Interviewer: The target is a bacterial DUF4258 domain-containing protein: MGRRRIARLVKAGEYQMTRHAYDQMIARDIFIRQVEDAVVNGRVAGRWAERDGEKLAIIGERFNGDFIKVVVKDSEIPKVITVCYPYEEID

The starting antibody Fv, with heavy and light chains each numbered sequentially, is: VH: EVQLVQSGAEVKKPGASVKVSCKASGYIFTSYVIHWVRQAPGQGLEWIGYIIIENGKTTYARKFQGRVTMTADTSTSTVYMELSSLRSEDTAVYYCARDALGLFGDFPYWGQGTLVTVSS VL: DVQVTQSPSSLSASVGDRVTITCRSSQSYVDGYELPIISWYLHKPGKAPQLLIYEEDLRESGVPDRFSGSGSGTDFTLTISSLQPEDFATYYCQQFLKFRITFGQGTKVEIK

Modelled complex:
């Protein structure tokens, strides 16, 4: 259950954020609490195999009716890879 | 309460087209994705495609590409699925279903189904 | 095209039995490949399908806790811990992968 583990660790502040994810947040005026809330309360919209874990795309609400997509690596310490809009493709 | 109400049963001849409607209520229509799924007699469920209401973008299953068109009318909160060049194999119950939100791929809400019969 | 295969195609069971249905994606577990997201549905003749399980193991609101999902990667399972009279139906797994939906062929659960 990588999704539940990620939510628990993120809620506890036990995660990392890449520079790319940080830059994407700033570009969109998205705050870290909103990213955290989306990961904790959101739903999985995509999943990819990776050498040392899976990568998940999680869509969650940052405020009523407004949604963001957070890409998280399911590693020993979860890592936020990027933040984007729900219908954007992830490379 | 979320509701999806579909148009009534249709009887069509081979080669004709059918357009099934799905009227949505109880939620913000433009915030969600609508899928279409069918079940032929004695067969399993078969996915046809979806429409993203917000921008009208569609994706169709490869089997239906070129024969299906999905549209939406935001003024009436209604989605349409048109299937052309009908064959006897297209006889089925057709369902509209709402994705949980965007493209999550699970369908918590379904229409009641529309029987389309294709016979000569 | 990536397919999803259910097993068994049908089964006979008695009220109170534990029932297990499996679902396997033909997707390869290769680094960088997208992996399926699995949902489970119950379908009775004359009714719309009913979502039971989403995201492999999350129960939809109002679904009894005798229904549970498990699995990851490409192999998934729906379990009914104690079959009830209302559970005789056809069950479908559903794969969401690469923006496309594929249903398994269905598993008919019949009373013995």
């Amino acid at each position: 259950m990588g999704r539940r583990r990620i939510a628990r660790l993120v809620k506890a502040g036990e995660y990392q954020m890449t520079r790319h994810a940080y830059d994407q947040m700033i570009a969109r005026d998205i705050f870290i609490r909103q990213v955290e809330d989306a990961v904790v309360n959101g739903r999985v919209a995509g999943r990819w195999a990776e050498r040392d874990g899976e990568k998940l795309a999680i869509i969650g609400e940052r405020f009523n009716g407004d949604f963001i997509k957070v890409v998280v690596k399911d590693s020993e310490i979860p890592k936020v890879i990027t933040v984007c809009y729900p219908y954007e493709e992830i490379d | 309460e979320v509701q999806l109400v579909q148009s009534g049963a249709e009887v069509k001849k081979p080669g004709a087209s059918v357009k099934v409607s799905c009227k949505a209520s109880g939620y913000i229509f433009t915030s969600y994705v609508i899928h279409w799924v069918r079940q032929a007699p004695g067969q399993g469920l078969e996915w046809i495609g979806y429409i993203i209401i917000e921008n009208g973008k569609t994706t169709y299953a490869r089997k239906f590409q070129g024969r299906v068109t999905m549209t939406a009318d935001t003024s009436t909160s209604t989605v349409y699925m048109e299937l052309s060049s009908l064959r006897s194999e297209d006889t089925a119950v057709y369902y509209c279903a709402r994705d949980a939100l965007g493209l999550f791929g699970d369908f918590p809400y379904w229409g009641q189904g529309t029987l389309v019969t294709v016979s000569s | 095209d990536v397919q999803v295969t259910q097993s068994p195609s049908s089964l006979s069971a008695s009220v109170g039995d534990r029932v297990t249905i499996t679902c396997r994606s033909s997707q390869s577990y290769v680094d960088g490949y997208e992996l399926p997201i699995i949902s489970w549905y119950l379908h009775k003749p004359g009714k719309a399908p009913q979502l039971l399980i989403y995201e492999e193991d999350l129960r939809e609101s109002g679904v009894p806790d005798r229904f549970s999902g498990s699995g990851s990667g490409t192999d998934f399972t729906l379990t009914i811990s104690s079959l009830q009279p209302e559970d005789f139906a056809t069950y479908y797994c559903q794969q969401f992968l690469k923006f496309r939906i594929t249903f398994g062929q269905g598993t008919k659960v019949e009373i013995k």

Designer: Every structure and outcome here is a computed prediction, not a laboratory measurement.

Interviewer: Light D57Y replaces an aspartate in CDR-L2 that forms a salt bridge with target Arg4. Is this variant predicted to bind more strongly?

Designer: No, it is predicted to bind far more weakly, so the starting design stays. The variant cannot be placed on the target with confidence, which leaves its contacts unknown. Losing the negative charge beside target Arg4 is a plausible cause.

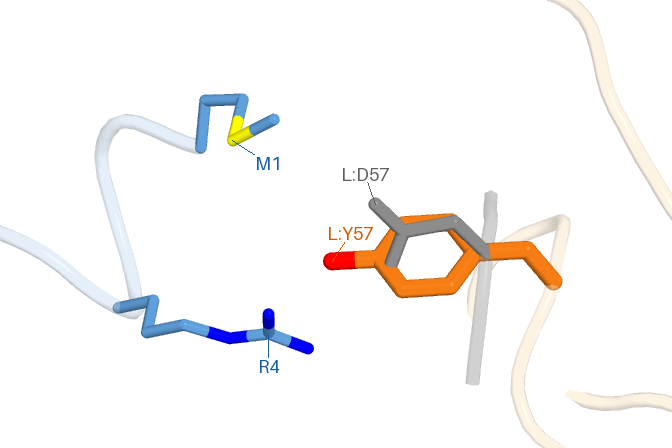
Light D57Y near target Met1 and Arg4, with the old side chain gray, the new one orange and target residues blue. These views use one predicted model apiece and draw its polar contacts as dashes; only those that persist from model to model count as bonds in the text.

Interviewer: Heavy Phe104, in CDR-H3, rests against target Arg43, Ala45 and Ile59. What's the verdict on F104T?

Designer: Favourable: predicted binding improves greatly, making this the best design so far. The threonine still meets target Arg43 and Ile59. Heavy Ile28 now reaches target Asn64, and heavy Ser31 hydrogen-bonds to the backbone of target Gly65, although light Glu55 loses its salt bridge to target Arg43. The smaller side chain may let the heavy chain settle closer.

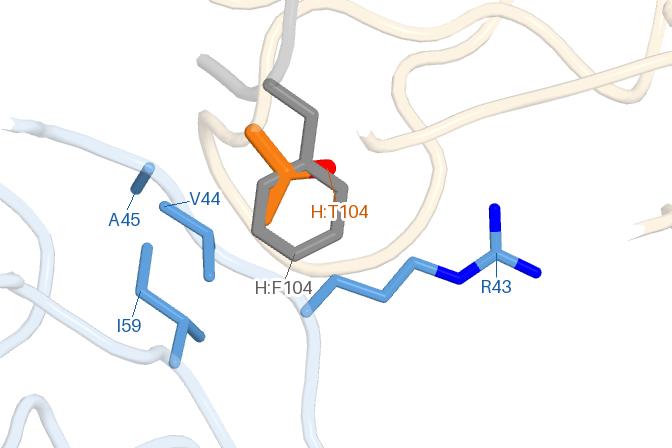
Heavy F104T with target Arg43, Val44, Ala45 and Ile59.

Interviewer: Light Tyr33, in CDR-L1, makes a backbone-to-backbone hydrogen bond with target Ala49. Does Y33K compromise recognition?

Designer: No, modelled recognition is about the same, and the substitution is not kept. The bond survives, presumably because it needs no particular side chain. Heavy Leu101 loses contact with target Ile59, and light Glu55 with target Arg3, at no evident cost.

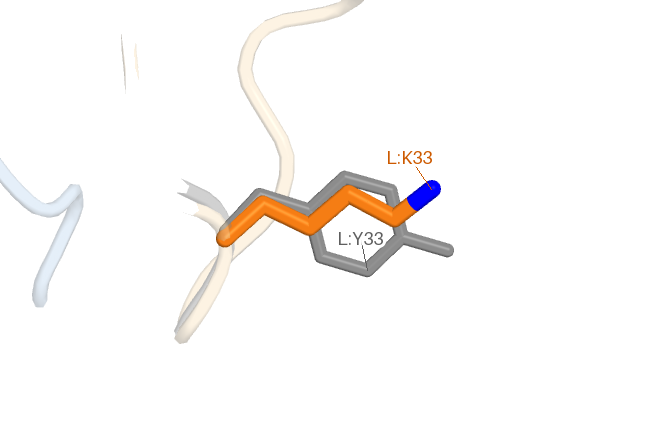
Light Y33K, with no target residue close enough to be drawn.

Interviewer: Heavy Ser31, in CDR-H1, touches target Gly65 and bonds to its backbone, while its own backbone bonds to target Tyr87. Is S31N enhancing, neutral or detrimental for affinity?

Designer: Detrimental in the prediction, so serine stays. Asparagine preserves those contacts, while heavy Glu54 loses its packing against target Tyr87. The site may prefer a small residue, but the local contacts don't explain the decline.

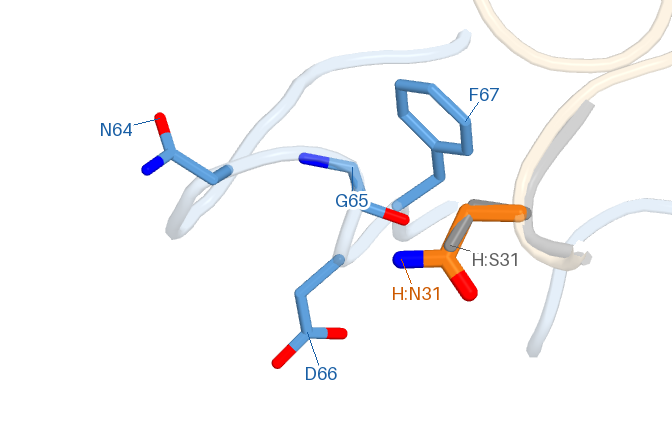
Heavy S31N beside target Asn64, Gly65, Asp66 and Phe67.

Interviewer: Heavy S31F/light E34S changes that same serine and a CDR-L1 glutamate lying against target Trp48. Is it predicted to improve on the best design so far?

Designer: No, it is a step backward, and both substitutions are dropped. Heavy Phe31 lies against target Gly65 and Asp66 without the Gly65 hydrogen bond, and heavy Ile28 loses target Asn64. Light Ser34 hydrogen-bonds to target Trp48. Extra bulk at heavy position 31 would fit the asparagine result too, but either substitution could be responsible.

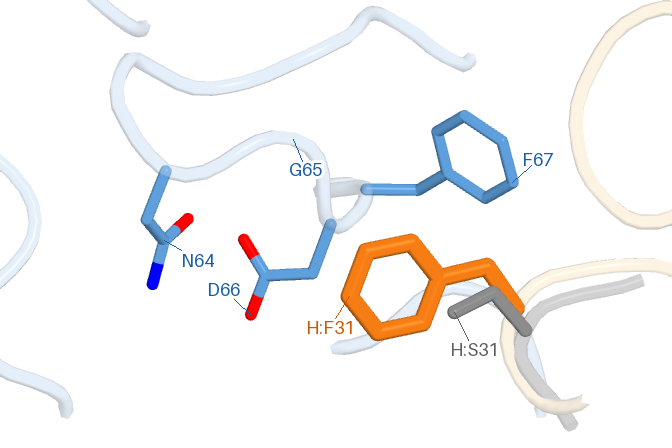
Heavy S31F beside target Asn64, Gly65, Asp66 and Phe67.

Interviewer: Light Phe99, in CDR-L3, has no consistent contact with the target. Is the F99K variant expected to bind more strongly?

Designer: Yes, stronger binding is predicted, and it becomes the best design so far. The lysine forms a salt bridge with target Glu89. Its long, positive side chain probably helps by reaching a charge that phenylalanine cannot pair with.

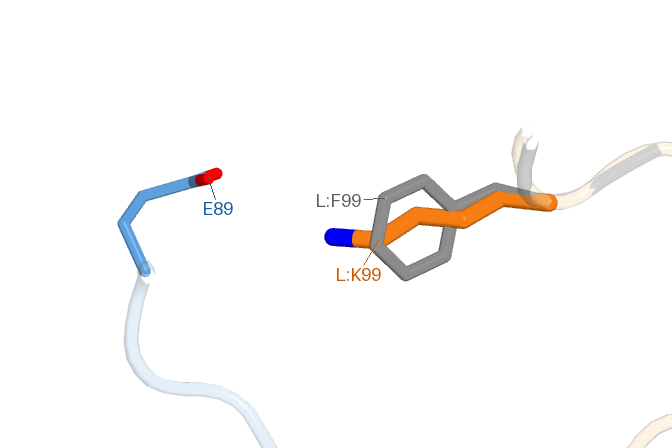
Light F99K with target Glu89.

Interviewer: Heavy Gly102, in CDR-H3, only grazes target Phe67 and Tyr87, and light Tyr33 has its backbone bond to target Ala49. What's the verdict on heavy G102P/light Y33Q?

Designer: Favourable: computed binding improves, and both are carried forward. Proline nestles against both aromatic rings, and glutamine keeps the backbone bond. Heavy Ser31 gains contact with target Phe67, and heavy Leu103 with target Tyr87. Losses include the bond from heavy Ser31 to target Tyr87 and the light Lys99 salt bridge. Proline plausibly adds nonpolar surface and stiffens the loop, though no variant isolates it.

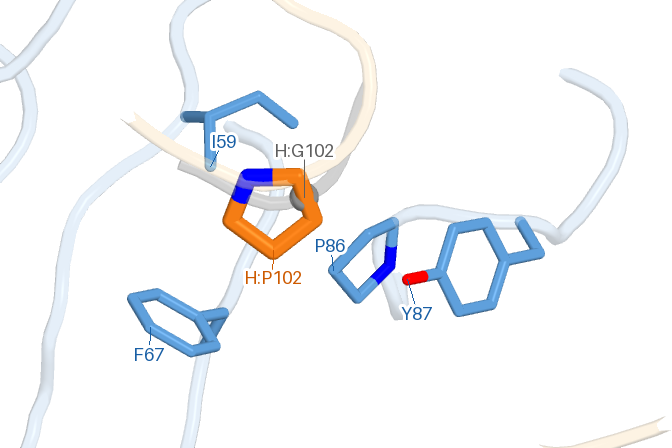
Heavy G102P among target Ile59, Phe67, Pro86 and Tyr87.

Interviewer: Light Asp31, in CDR-L1, touches target Glu50 and Arg51 and hydrogen-bonds to the latter's backbone. Does D31P compromise recognition?

Designer: No, predicted recognition is essentially unaffected, and aspartate stays. Proline touches both residues without making the hydrogen bond, which suggests that the bond contributes little.

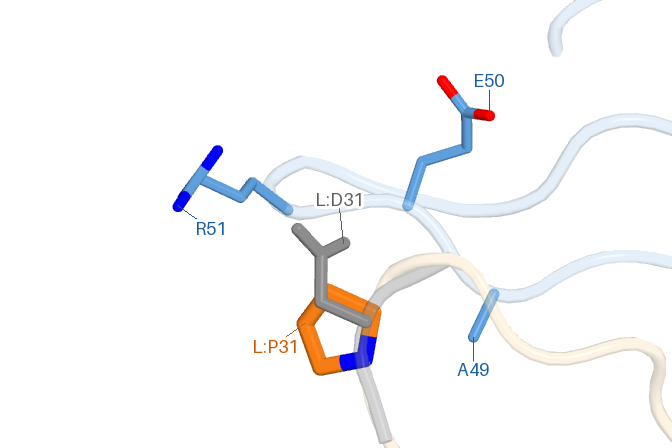
Light D31P near target Ala49, Glu50 and Arg51.

Interviewer: Heavy Tyr32, in CDR-H1, contacts target Phe67. Light Glu55, in CDR-L2, pairs with target Arg3, touches target Arg43 and Val44, and bonds to the Val44 backbone. How would you classify heavy Y32W/light E55D?

Designer: Neutral for predicted affinity, so neither is kept. Both new residues preserve those contacts, probably because one remains aromatic and the other acidic. Other contacts shift: light Glu56 gains a bond to the backbone of target Met1, for example, while heavy Ser31 loses target Phe67.

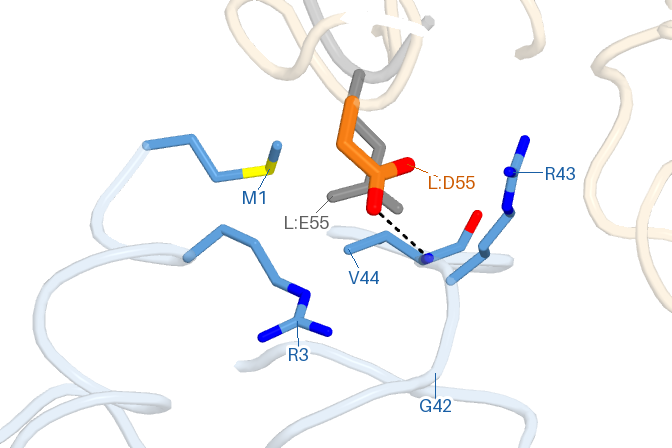
Light E55D with target Met1, Arg3, Gly42, Arg43 and Val44.

Interviewer: Light Tyr29, in CDR-L1, sits against target Ala49 and hydrogen-bonds to target Glu54. Is Y29W predicted to be an improvement?

Designer: No, it is roughly equal, and tyrosine remains. Tryptophan covers target Ala49, Gly53 and Glu54 but lacks the hydrogen bond, and light Glu56 loses its salt bridge to target Arg47. Broader packing may offset those losses, or the position may matter little.

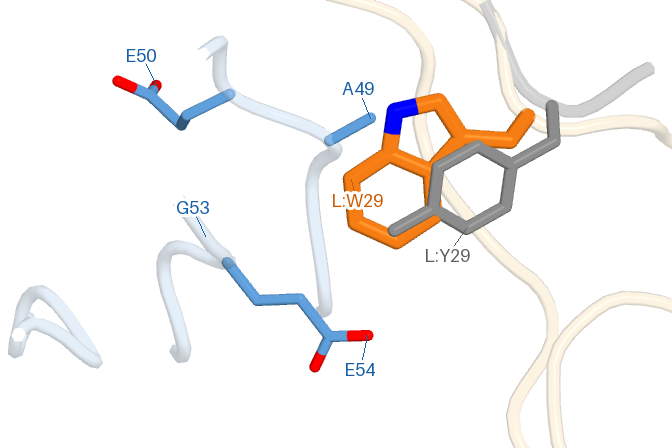
Light Y29W near target Ala49, Glu50, Gly53 and Glu54.

Interviewer: Light Phe96, in CDR-L3, leans on target Ala45. Is the F96K variant predicted to bind more strongly?

Designer: No, its modelled binding is comparable, so it is set aside. The lysine hydrogen-bonds to the backbone of target Ala45. The bond from heavy Ser31 to target Tyr87 returns, as does the light Lys99 salt bridge. These polar gains may merely balance the lost aromatic packing.

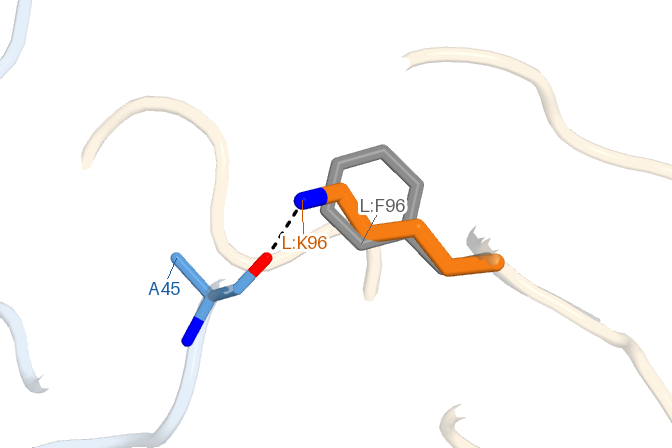
Light F96K with target Ala45.

Interviewer: Light Y29V shrinks the tyrosine that meets target Ala49 and Glu54. What's the verdict?

Designer: Neutral: predicted binding hardly changes, and tyrosine again stays. Valine makes no lasting contact with the target. Since larger and smaller residues fare alike, this side chain probably carries little of the interface.

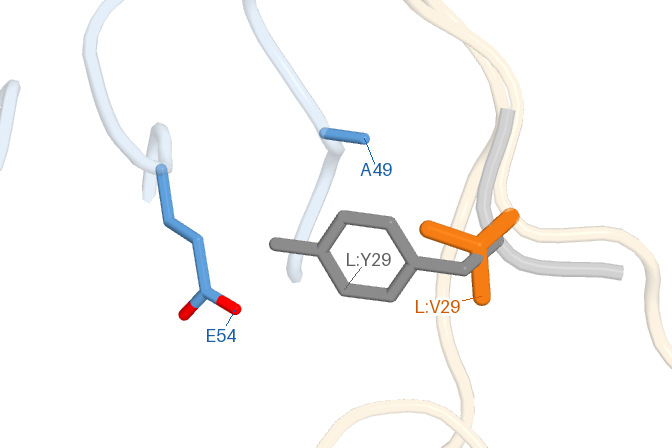
Light Y29V with target Ala49 and Glu54.

Interviewer: Light Gly32, in CDR-L1, shares a backbone hydrogen bond with target Ala49. Does G32R compromise recognition?

Designer: No, computed recognition holds about level, and glycine is retained. Arginine keeps the backbone bond, while light Asp31 stops packing against target Arg51. There seems to be room for a long side chain, but no partner for its charge.

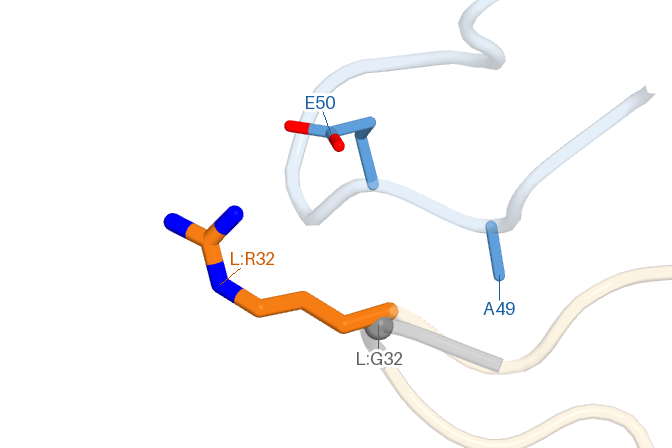
Light G32R near target Ala49 and Glu50.

Interviewer: Light D31W replaces the aspartate that touches target Glu50 and Arg51 and bonds to the Arg51 backbone. Is that enhancing, neutral or detrimental?

Designer: Neutral for modelled affinity, so it is not adopted. Like proline, tryptophan keeps the packing and gives up the hydrogen bond. The position appears to need neither a negative charge nor a particular shape.

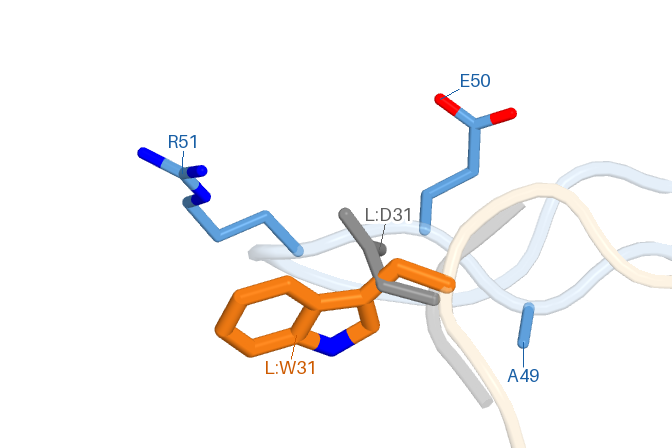
Light D31W near target Ala49, Glu50 and Arg51.

Interviewer: Light Leu35, in CDR-L1, contacts target Arg47, Trp48, Ala49 and Glu54, and pairs its backbone with that of Arg47. Is L35I expected to beat the best design so far?

Designer: No, the prediction is roughly equal, and leucine stays. Isoleucine loses target Ala49 but keeps the rest, including the backbone bond. A hydrophobic residue of the same size probably does much the same job.

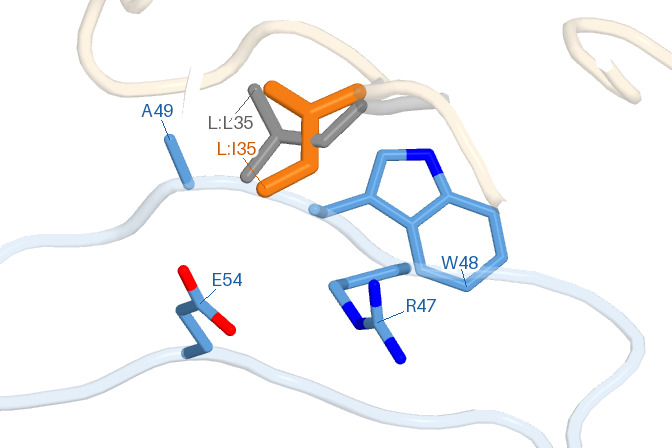
Light L35I among target Arg47, Trp48, Ala49 and Glu54.

Interviewer: Light Ile37, in CDR-L1, lies along the target strand from Val44 to Arg47, and light Glu56, in CDR-L2, forms a salt bridge with that arginine. Is light I37W/E56M predicted to bind more strongly?

Designer: No, weaker binding is predicted, and neither is kept. Tryptophan touches target Val44 and Arg47 and bonds to the Val44 backbone, but loses target Ala45 and Gly46. Methionine touches target Arg47 without pairing with its charge. A new backbone bond from light Gly73 to that arginine and the returning light Lys99 salt bridge do not compensate. Poorer fit, lost charge or both could be responsible.

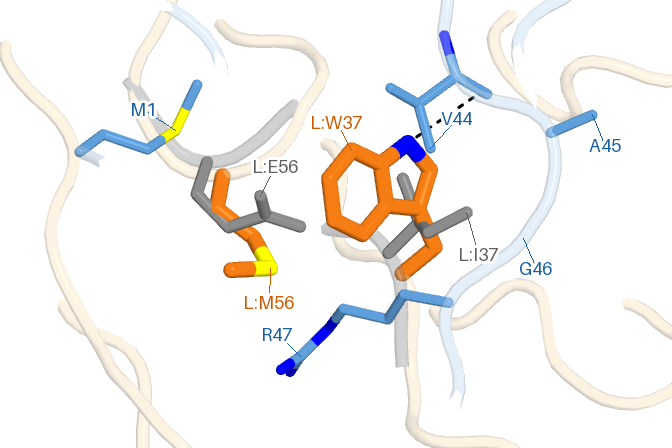
Light I37W/E56M with target Met1, Val44, Ala45, Gly46 and Arg47.

Interviewer: Light E34Q removes the charge from the glutamate resting on target Trp48. Does it compromise recognition?

Designer: No, predicted recognition is much the same, and glutamate remains. Glutamine still rests on target Trp48, and light Asp31 gains a salt bridge with target Arg51. Packing against that ring apparently needs no charge.

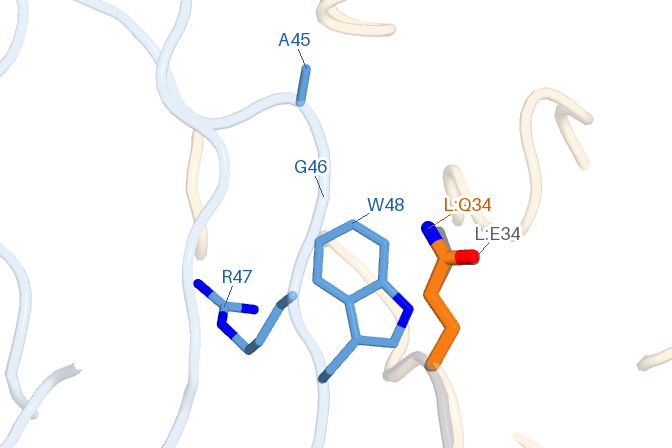
Light E34Q near target Ala45, Gly46, Arg47 and Trp48.

Interviewer: Which design is best overall?

Designer: The one carrying heavy G102P/F104T and light Y33Q/F99K. Its interface is modelled with confidence, and it is predicted to bind far better than the start: VH: EVQLVQSGAEVKKPGASVKVSCKASGYIFTSYVIHWVRQAPGQGLEWIGYIIIENGKTTYARKFQGRVTMTADTSTSTVYMELSSLRSEDTAVYYCARDALPLTGDFPYWGQGTLVTVSS VL: DVQVTQSPSSLSASVGDRVTITCRSSQSYVDGQELPIISWYLHKPGKAPQLLIYEEDLRESGVPDRFSGSGSGTDFTLTISSLQPEDFATYYCQQFLKKRITFGQGTKVEIK

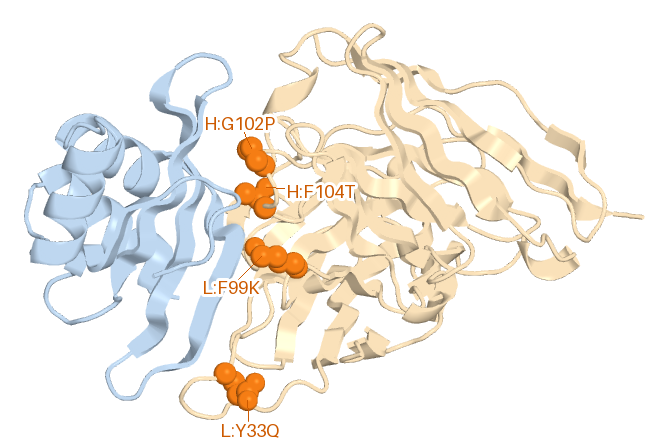
The whole final complex, with the target pale blue, the binder pale orange and side chains that differ from the start as orange spheres.

Interviewer: What does this target want from a binder?

Designer: The predictions favour a compact CDR-H3 against target Arg43, Ile59, Phe67 and Tyr87. That means threonine rather than phenylalanine at heavy 104, with nonpolar heavy Leu101, Pro102 and Leu103 beside it, although the proline's own contribution is inferred.

They also favour complementary charges. Light Glu55, Glu56 and Asp57 face target Arg3, Arg47 and Arg4 respectively, while heavy Asp106 and light Glu60 pair with target Arg43. Lysine is preferred to phenylalanine at light 99, though its bridge to target Glu89 comes and goes.

CDR-L1 holds target Arg47 and Ala49 through backbone bonds, which probably explains why light positions 29, 31, 32 and 33 tolerate very different side chains. The changes to avoid are tyrosine in place of light Asp57, larger residues in place of heavy Ser31, and the combination of a bulky light 37 with an uncharged light 56.